Researcher: The target is a DUF4325 domain-containing protein from Acidihalobacter ferrooxydans, possibly just one domain of it: MKAGPLLRVSIMTTSSKTVFVSIKDLTEKFSTRAMGALVREKLLLDLSRHDKVVLDMGDIQMSPSFADECFGFLIVDLGLDTIRHRLSFVGADRQAKILLQHVMLRRSSNRSYAA

The starting design is a helical minibinder of 94 residues: SLSQRLKKTFHRLQGIEQLAFRLKGEGAAVEEIEKILARIEELFGEVVEALQKLDEGPDADIEKIAQKLEQKAQALAVKVNRIAREHAKREAAQ

Predicted structure:
Amino acid sequence: MKAGPLLRVSIMTTSSKTVFVSIKDLTEKFSTRAMGALVREKLLLDLSRHDKVVLDMGDIQMSPSFADECFGFLIVDLGLDTIRHRLSFVGADRQAKILLQHVMLRRSSNRSYAA
Amino acid sequence: SLSQRLKKTFHRLQGIEQLAFRLKGEGAAVEEIEKILARIEELFGEVVEALQKLDEGPDADIEKIAQKLEQKAQALAVKVNRIAREHAKREAAQ
Repeated sequence: MKAGPLLRVSIMTTSSKTVFVSIKDLTEKFSTRAMGALVREKLLLDLSRHDKVVLDMGDIQMSPSFADECFGFLIVDLGLDTIRHRLSFVGADRQAKILLQHVMLRRSSNRSYAA
Repeated sequence: SLSQRLKKTFHRLQGIEQLAFRLKGEGAAVEEIEKILARIEELFGEVVEALQKLDEGPDADIEKIAQKLEQKAQALAVKVNRIAREHAKREAAQ
């Protein structure tokens, strides 16, 4: 009885493991769900290409609806543990940090499977 | 500002990382490059931590941390550039 060796396809990595992204480069407006959804899609693309994303908030103020659509639904898509390990925020003032924690934690408790 | 210094160091580390990936893909000093890439990931974490500490308010120790991170990034740049020069010489000799 023969167990052959596992054949592995070598994958050469040509992209950075960590990327630095400014939210101001993703949108000029931080007030609507529509803008939040567009930014979320851009962040999902960056997260698909890189192991870690560092997001610079640039001291912007965002509406609760923008924050929920952008970051709350990132938790729905990927889970809190994934986001905690792979997405870091810098340049967020106290109010922005509170809002981010609120929308992400609320959505993590609501992420559970449909059953 | 200290925030701008730290971000500049982050972007410098990204440039070093990109060159290191290219050299690794071309087969240059692969084992040494892998150690450099691991070190760069550690330094990314240290830069992010320093930036997050600045978000919490002024801290005199952050300037010293930023200076050390700049020195560490410079040391890695020197190593990668040496590997690049040696690789270019080997390619030209063929």

Where do they meet?

Modeller: The binder's first two helices lie against target strands carrying Thr18, Phe20, Val54, Asp56 and Val90, and reach the loop from Ser15 to Lys17 and another at Gly91. All structures and binding outcomes here are computational estimates, and none has been measured. Each mutant is compared with the baseline, the best design up to that point.

Researcher: What does F21L/G45A do?

Modeller: It is expected to help, and becomes the baseline. Phe21, in helix 1, rests against target Ser15, whereas the smaller leucine only grazes Thr14, Ser15 and Ser16. Position 45, in helix 2, makes no lasting contact either way, though alanine generally stabilizes a helix better than glycine. Either change could be responsible.

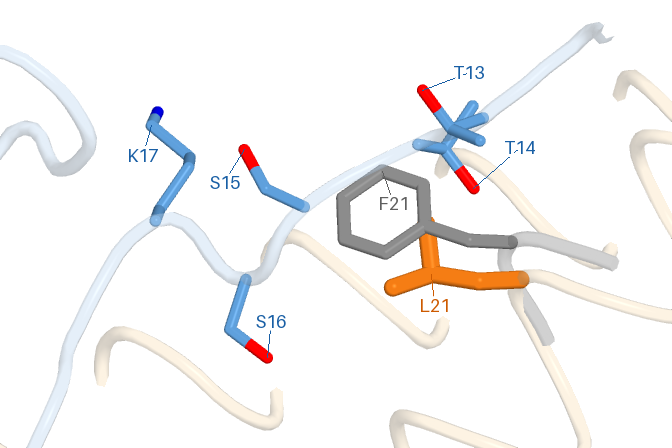
F21L beside target residues Thr13 to Lys17, with the old side chain gray, the new one orange and the target's residues blue. Throughout, dashed lines are the polar contacts of just the one model drawn; the discussion ignores those that don't recur across predictions.

Researcher: And K68E, in helix 3?

Modeller: Computed binding is about the same, so Lys68 stays. Neither side chain engages the target, which probably explains why reversing the charge matters little.

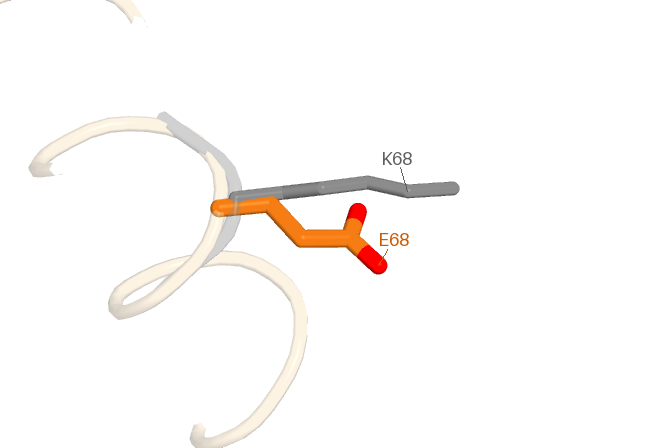
K68E, with no target residue near enough to draw.

Researcher: What about F44K, in helix 2?

Modeller: Computed binding goes up, and Lys44 joins the baseline. Phenylalanine simply leans on target Thr18. Lysine keeps that contact and adds a hydrogen bond to the Thr18 backbone, while binder Phe10 gains contact with target Val19. A long chain with a hydrogen-bond donor at its tip seems to suit this partly polar spot.

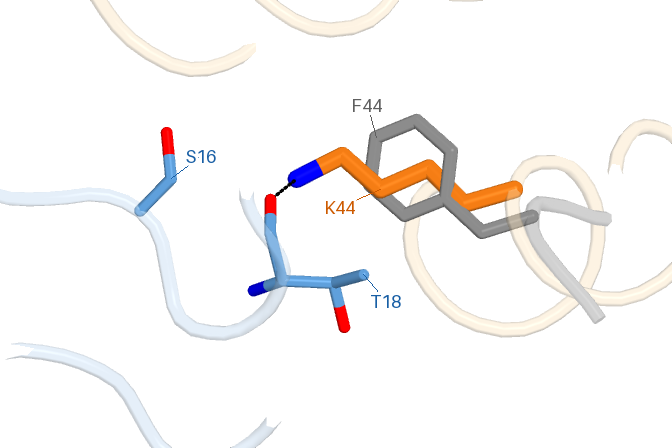
F44K with target Ser16 and Thr18.

Researcher: At the same position, K44T?

Modeller: That is expected to hurt badly. Threonine still touches target Thr18 but loses the backbone hydrogen bond, probably because it is too short. Binder Glu41 also gives up its bond to Thr18 and trades packing against target Lys17 for a salt bridge with it. Binder Glu17 gains a bond to the Lys17 backbone, but these new pairings apparently do not compensate.

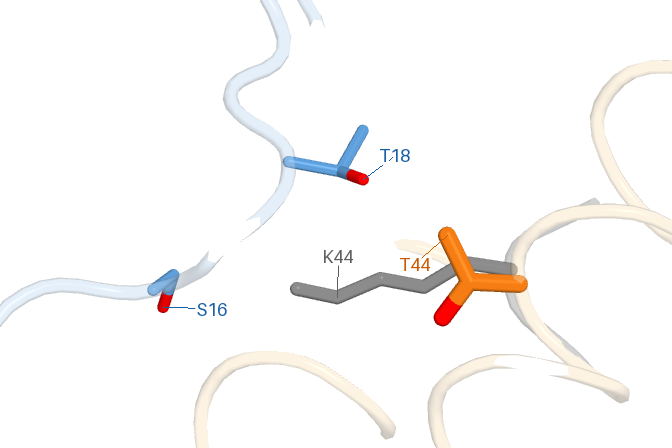
K44T with target Ser16 and Thr18.

Researcher: How does F10L/L21T fare, both in helix 1?

Modeller: It is less likely to bind, by the model. Phe10 spans target Thr18, Val19 and Phe20, while leucine reaches only Phe20. Thr21 loses the light touch on target Ser15. Nearby, binder Lys7 shifts from Phe20 toward Asp56, Gln14 settles against Phe20 and bonds to its backbone, and Gln18 loses a hydrogen bond to target Ser16. Reduced coverage of the strand is a plausible cause, but the two changes cannot be separated.

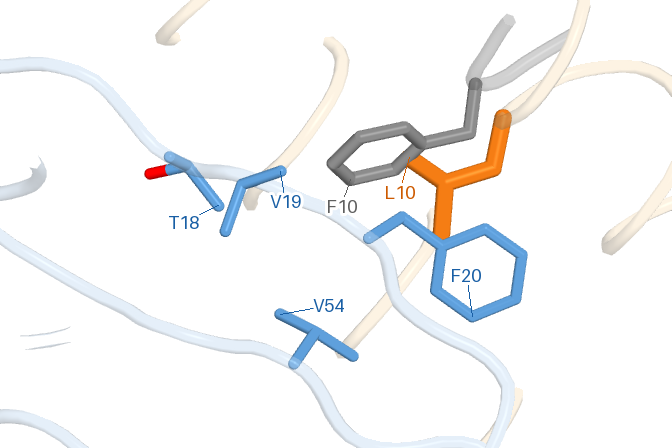
F10L with target Thr18, Val19, Phe20 and Val54.

Researcher: And F10H alone?

Modeller: The predicted effect is negative. Like leucine, histidine keeps only the contact with target Phe20. Its ring is smaller and more polar, which suggests that this patch needs the broad hydrophobic face of phenylalanine.

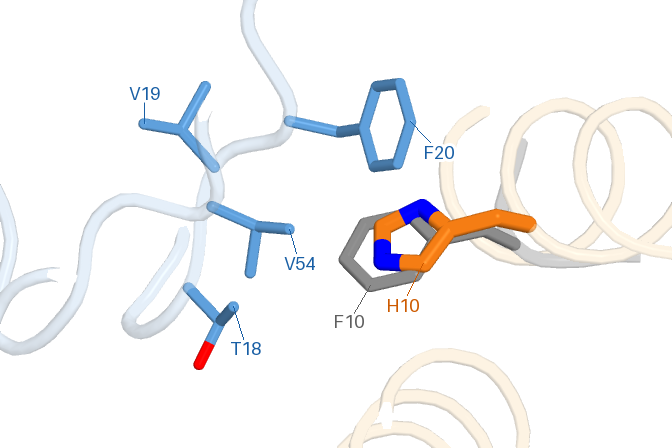
F10H with target Thr18, Val19, Phe20 and Val54.

Researcher: Next door, what does H11W do?

Modeller: Computed binding goes down. His11 sits against target Phe20, but tryptophan only brushes it. The bulkier ring may be unable to settle into the same space.

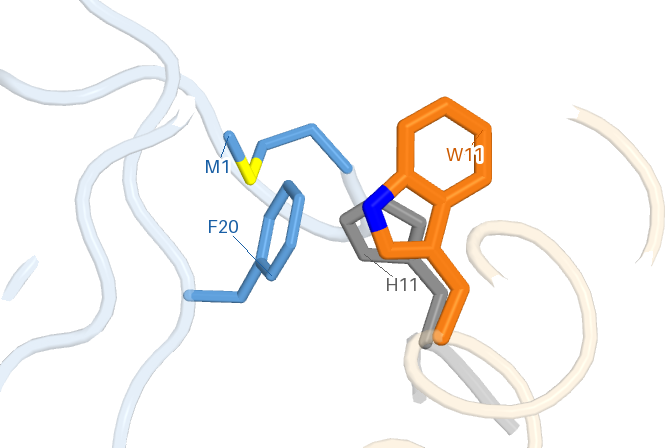
H11W with target Met1 and Phe20.

Researcher: What about L51M/D55E, in helix 2?

Modeller: The pair is expected to hurt. Met51 keeps leucine's contact with target Val90 and adds Phe20. Glu55 retains aspartate's hydrogen bond to the target's Gly91 backbone, moves its packing from Gly91 to Val90, and forms a salt bridge with Lys97. These contacts do not explain the decline. Longer, more flexible side chains may cost more to hold in place, but neither change is tested alone.

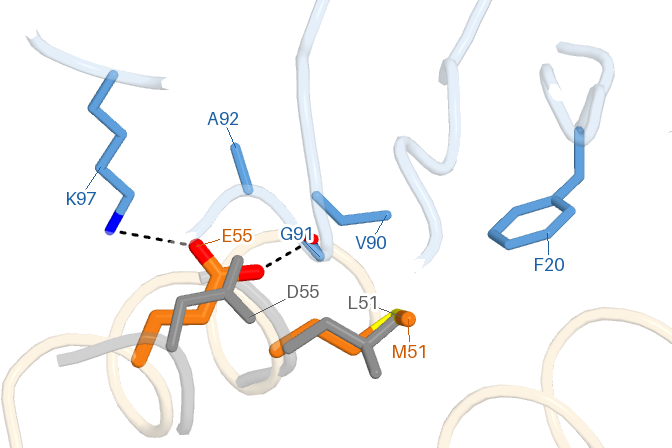
L51M/D55E with target Phe20, Val90, Gly91, Ala92 and Lys97.

Researcher: And G25A/I65T, in helices 1 and 3?

Modeller: The predicted effect is neutral, and the baseline stands. Neither position has a persistent contact with the target, before or after.

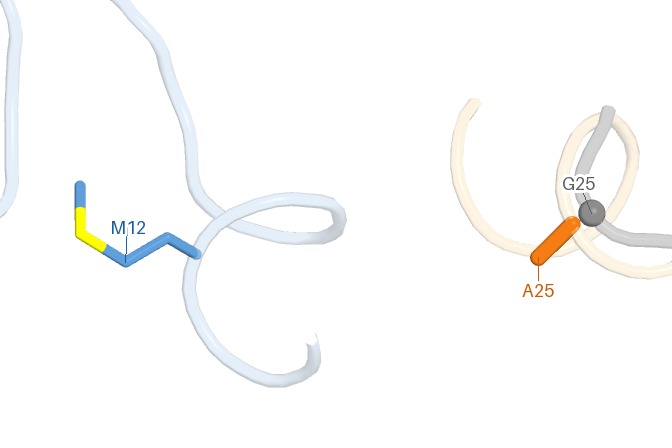
G25A with target Met12.

Researcher: What happens with Q14R/L21A, in helix 1?

Modeller: The model makes this mutant less likely to bind. Gln14 just grazes target Phe20, and arginine skims Ser16, Val19 and Phe20 without a firm interaction. Ala21 no longer reaches target Ser15, and binder Gln18 loses its bond to Ser16. Those same losses accompany Thr21, so shortening Leu21 may contribute, although both mutants carry a second change.

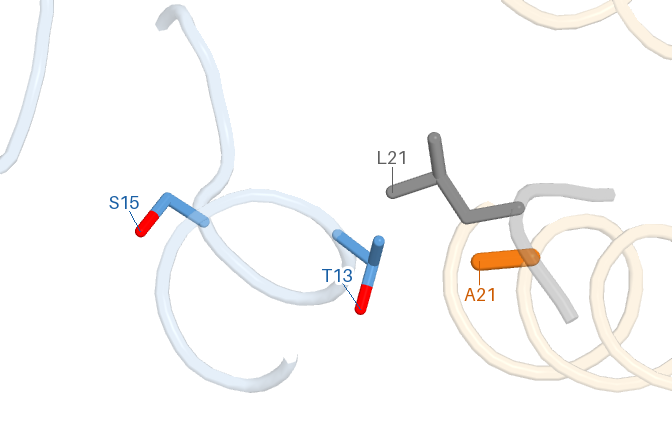
L21A with target Thr13 and Ser15.

Researcher: And Q18E/E56S, in helices 1 and 2?

Modeller: Computed binding hardly moves, so neither is kept. Glu18 loses glutamine's hydrogen bond to target Ser16, while position 56 stays at the fringe of target Lys97 with either residue. The Gln18 bond therefore looks dispensable, and its loss is a weak explanation for the earlier declines.

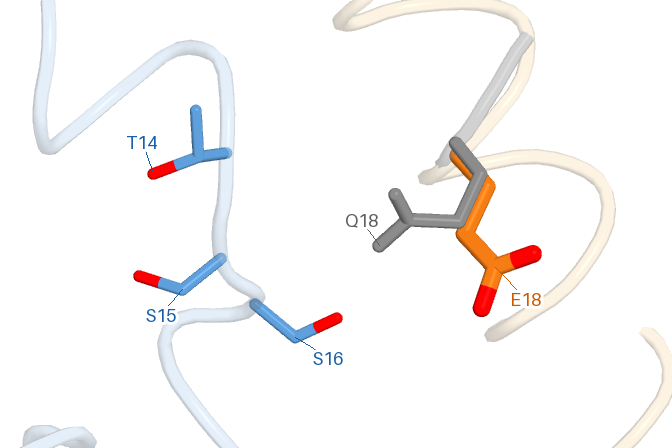
Q18E with target Thr14, Ser15 and Ser16.

Researcher: What does E17Y do, in helix 1?

Modeller: Its predicted effect is negative. Glu17 both lies against target Ser16 and hydrogen-bonds to it, whereas tyrosine keeps only the packing. Binder Gln14 picks up a bond to Ser16, but that seems a poor substitute for the carboxylate's.

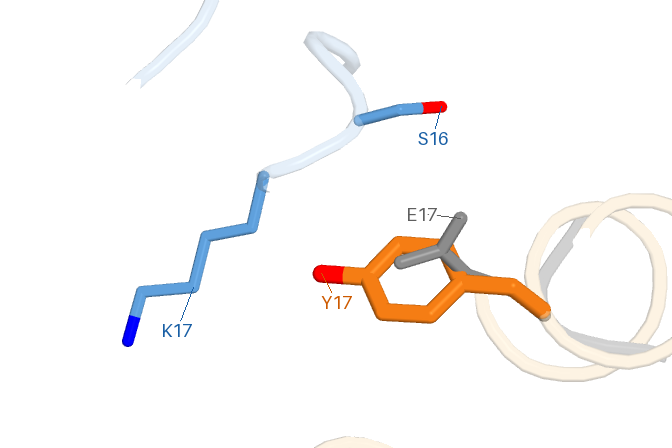
E17Y with target Ser16 and Lys17.

Researcher: And K7L, near the start of that helix?

Modeller: Computed binding drops sharply. Lys7 lays its hydrocarbon stem against target Phe20 and forms a salt bridge with Asp56. Leucine preserves the Phe20 contact but has no charge, which points to the salt bridge as the important loss.

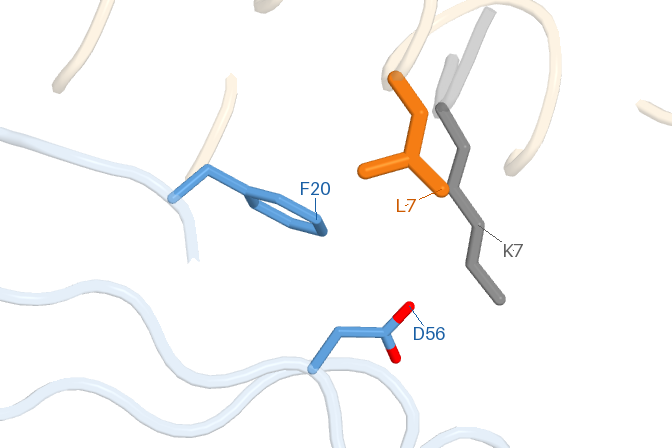
K7L with target Phe20 and Asp56.

Researcher: What about E17R?

Modeller: By the model, it is far less likely to bind. No reliable bound arrangement emerges, so the arginine's contacts cannot be described. The change removes the carboxylate that bonds to target Ser16 and may bring positive charge near target Lys17, but repulsion is only a guess.

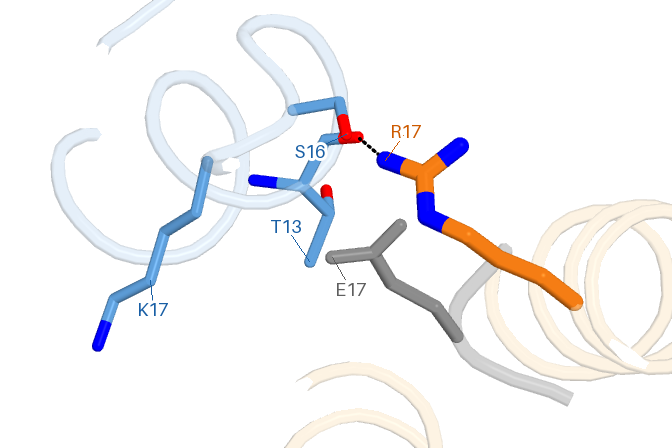
E17R with target Thr13, Ser16 and Lys17.

Researcher: And Q14S?

Modeller: It is expected to help, and Ser14 enters the baseline. Glutamine makes only a glancing contact with target Phe20, and serine has no regular partner on the target, so no new contact accounts for the gain. A smaller residue may leave its neighbours more room to fit.

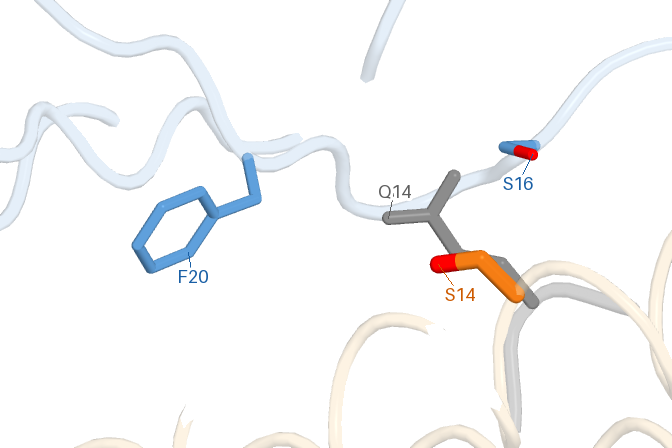
Q14S with target Ser16 and Phe20.

Researcher: How does E17P fare?

Modeller: The predicted effect is strongly negative. Proline loses both the hydrogen bond and the packing with target Ser16. Binder His11 also comes away from target Phe20, and Lys44 stops resting on Thr18, although Glu41 gains a bond to the Thr18 backbone. Proline tends to distort helices, which could explain why the disruption spreads.

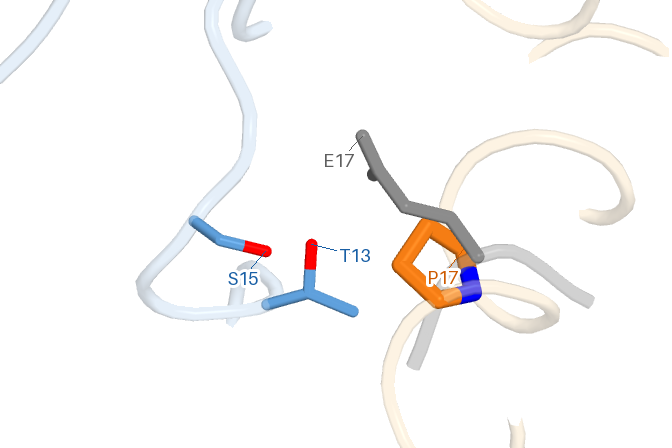
E17P, with the old binder laid onto the new pose and target Thr13 and Ser15 drawn.

Researcher: And L19Q/E31P, in helices 1 and 2?

Modeller: Computed binding is essentially unchanged, and the baseline stays. Neither position engages the target in either form. Proline is presumably tolerated here because position 31 lies away from the site, near the start of its helix.

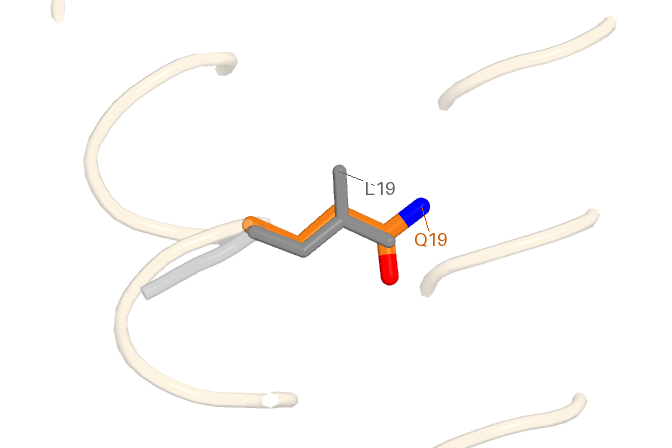
L19Q, with no target residue near enough to draw.

Researcher: Which design comes out best overall?

Modeller: The one carrying Q14S/F21L/F44K/G45A. It has a confidently predicted interface and is far more likely to bind than the start, by the model. Its sequence is: SLSQRLKKTFHRLSGIEQLALRLKGEGAAVEEIEKILARIEELKAEVVEALQKLDEGPDADIEKIAQKLEQKAQALAVKVNRIAREHAKREAAQ

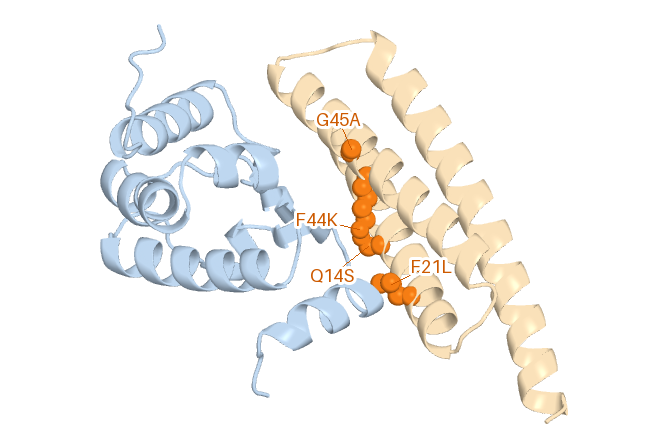
The final complex, with the target pale blue, the binder pale orange and the side chains that differ from the start as orange spheres.

Researcher: So what does this target want from a binder?

Modeller: The predictions favor a hydrophobic centre surrounded by well-placed polar groups. On helix 1, that means lysine at 7 to pair with target Asp56, phenylalanine at 10 to cover Thr18, Val19, Phe20 and Val54, histidine at 11 against Phe20, and glutamate at 17 to bond with Ser16. A small serine is preferred to glutamine at 14. Leucine at 21 and alanine at 45 are supported only as a pair.

On helix 2, they favor a long hydrogen-bond donor, lysine, at 44 to reach the target's Thr18 backbone, with Glu41 also bonding to Thr18. Binder Val48 and Leu51 cover target Val54 and Val90, while Gln52 and Asp55 bond to the backbones of Phe89 and Gly91. Binder Glu56 pairs with target Lys97 in the final model, though the individual contributions of these helix 2 neighbours of Lys44 are untested.

The predictions argue against removing the charge at 7, a smaller or more polar residue at 10, tryptophan at 11, tyrosine, arginine or proline at 17, threonine at 44, and lengthening 51 and 55 together. Extra contacts alone do not ensure better computed binding.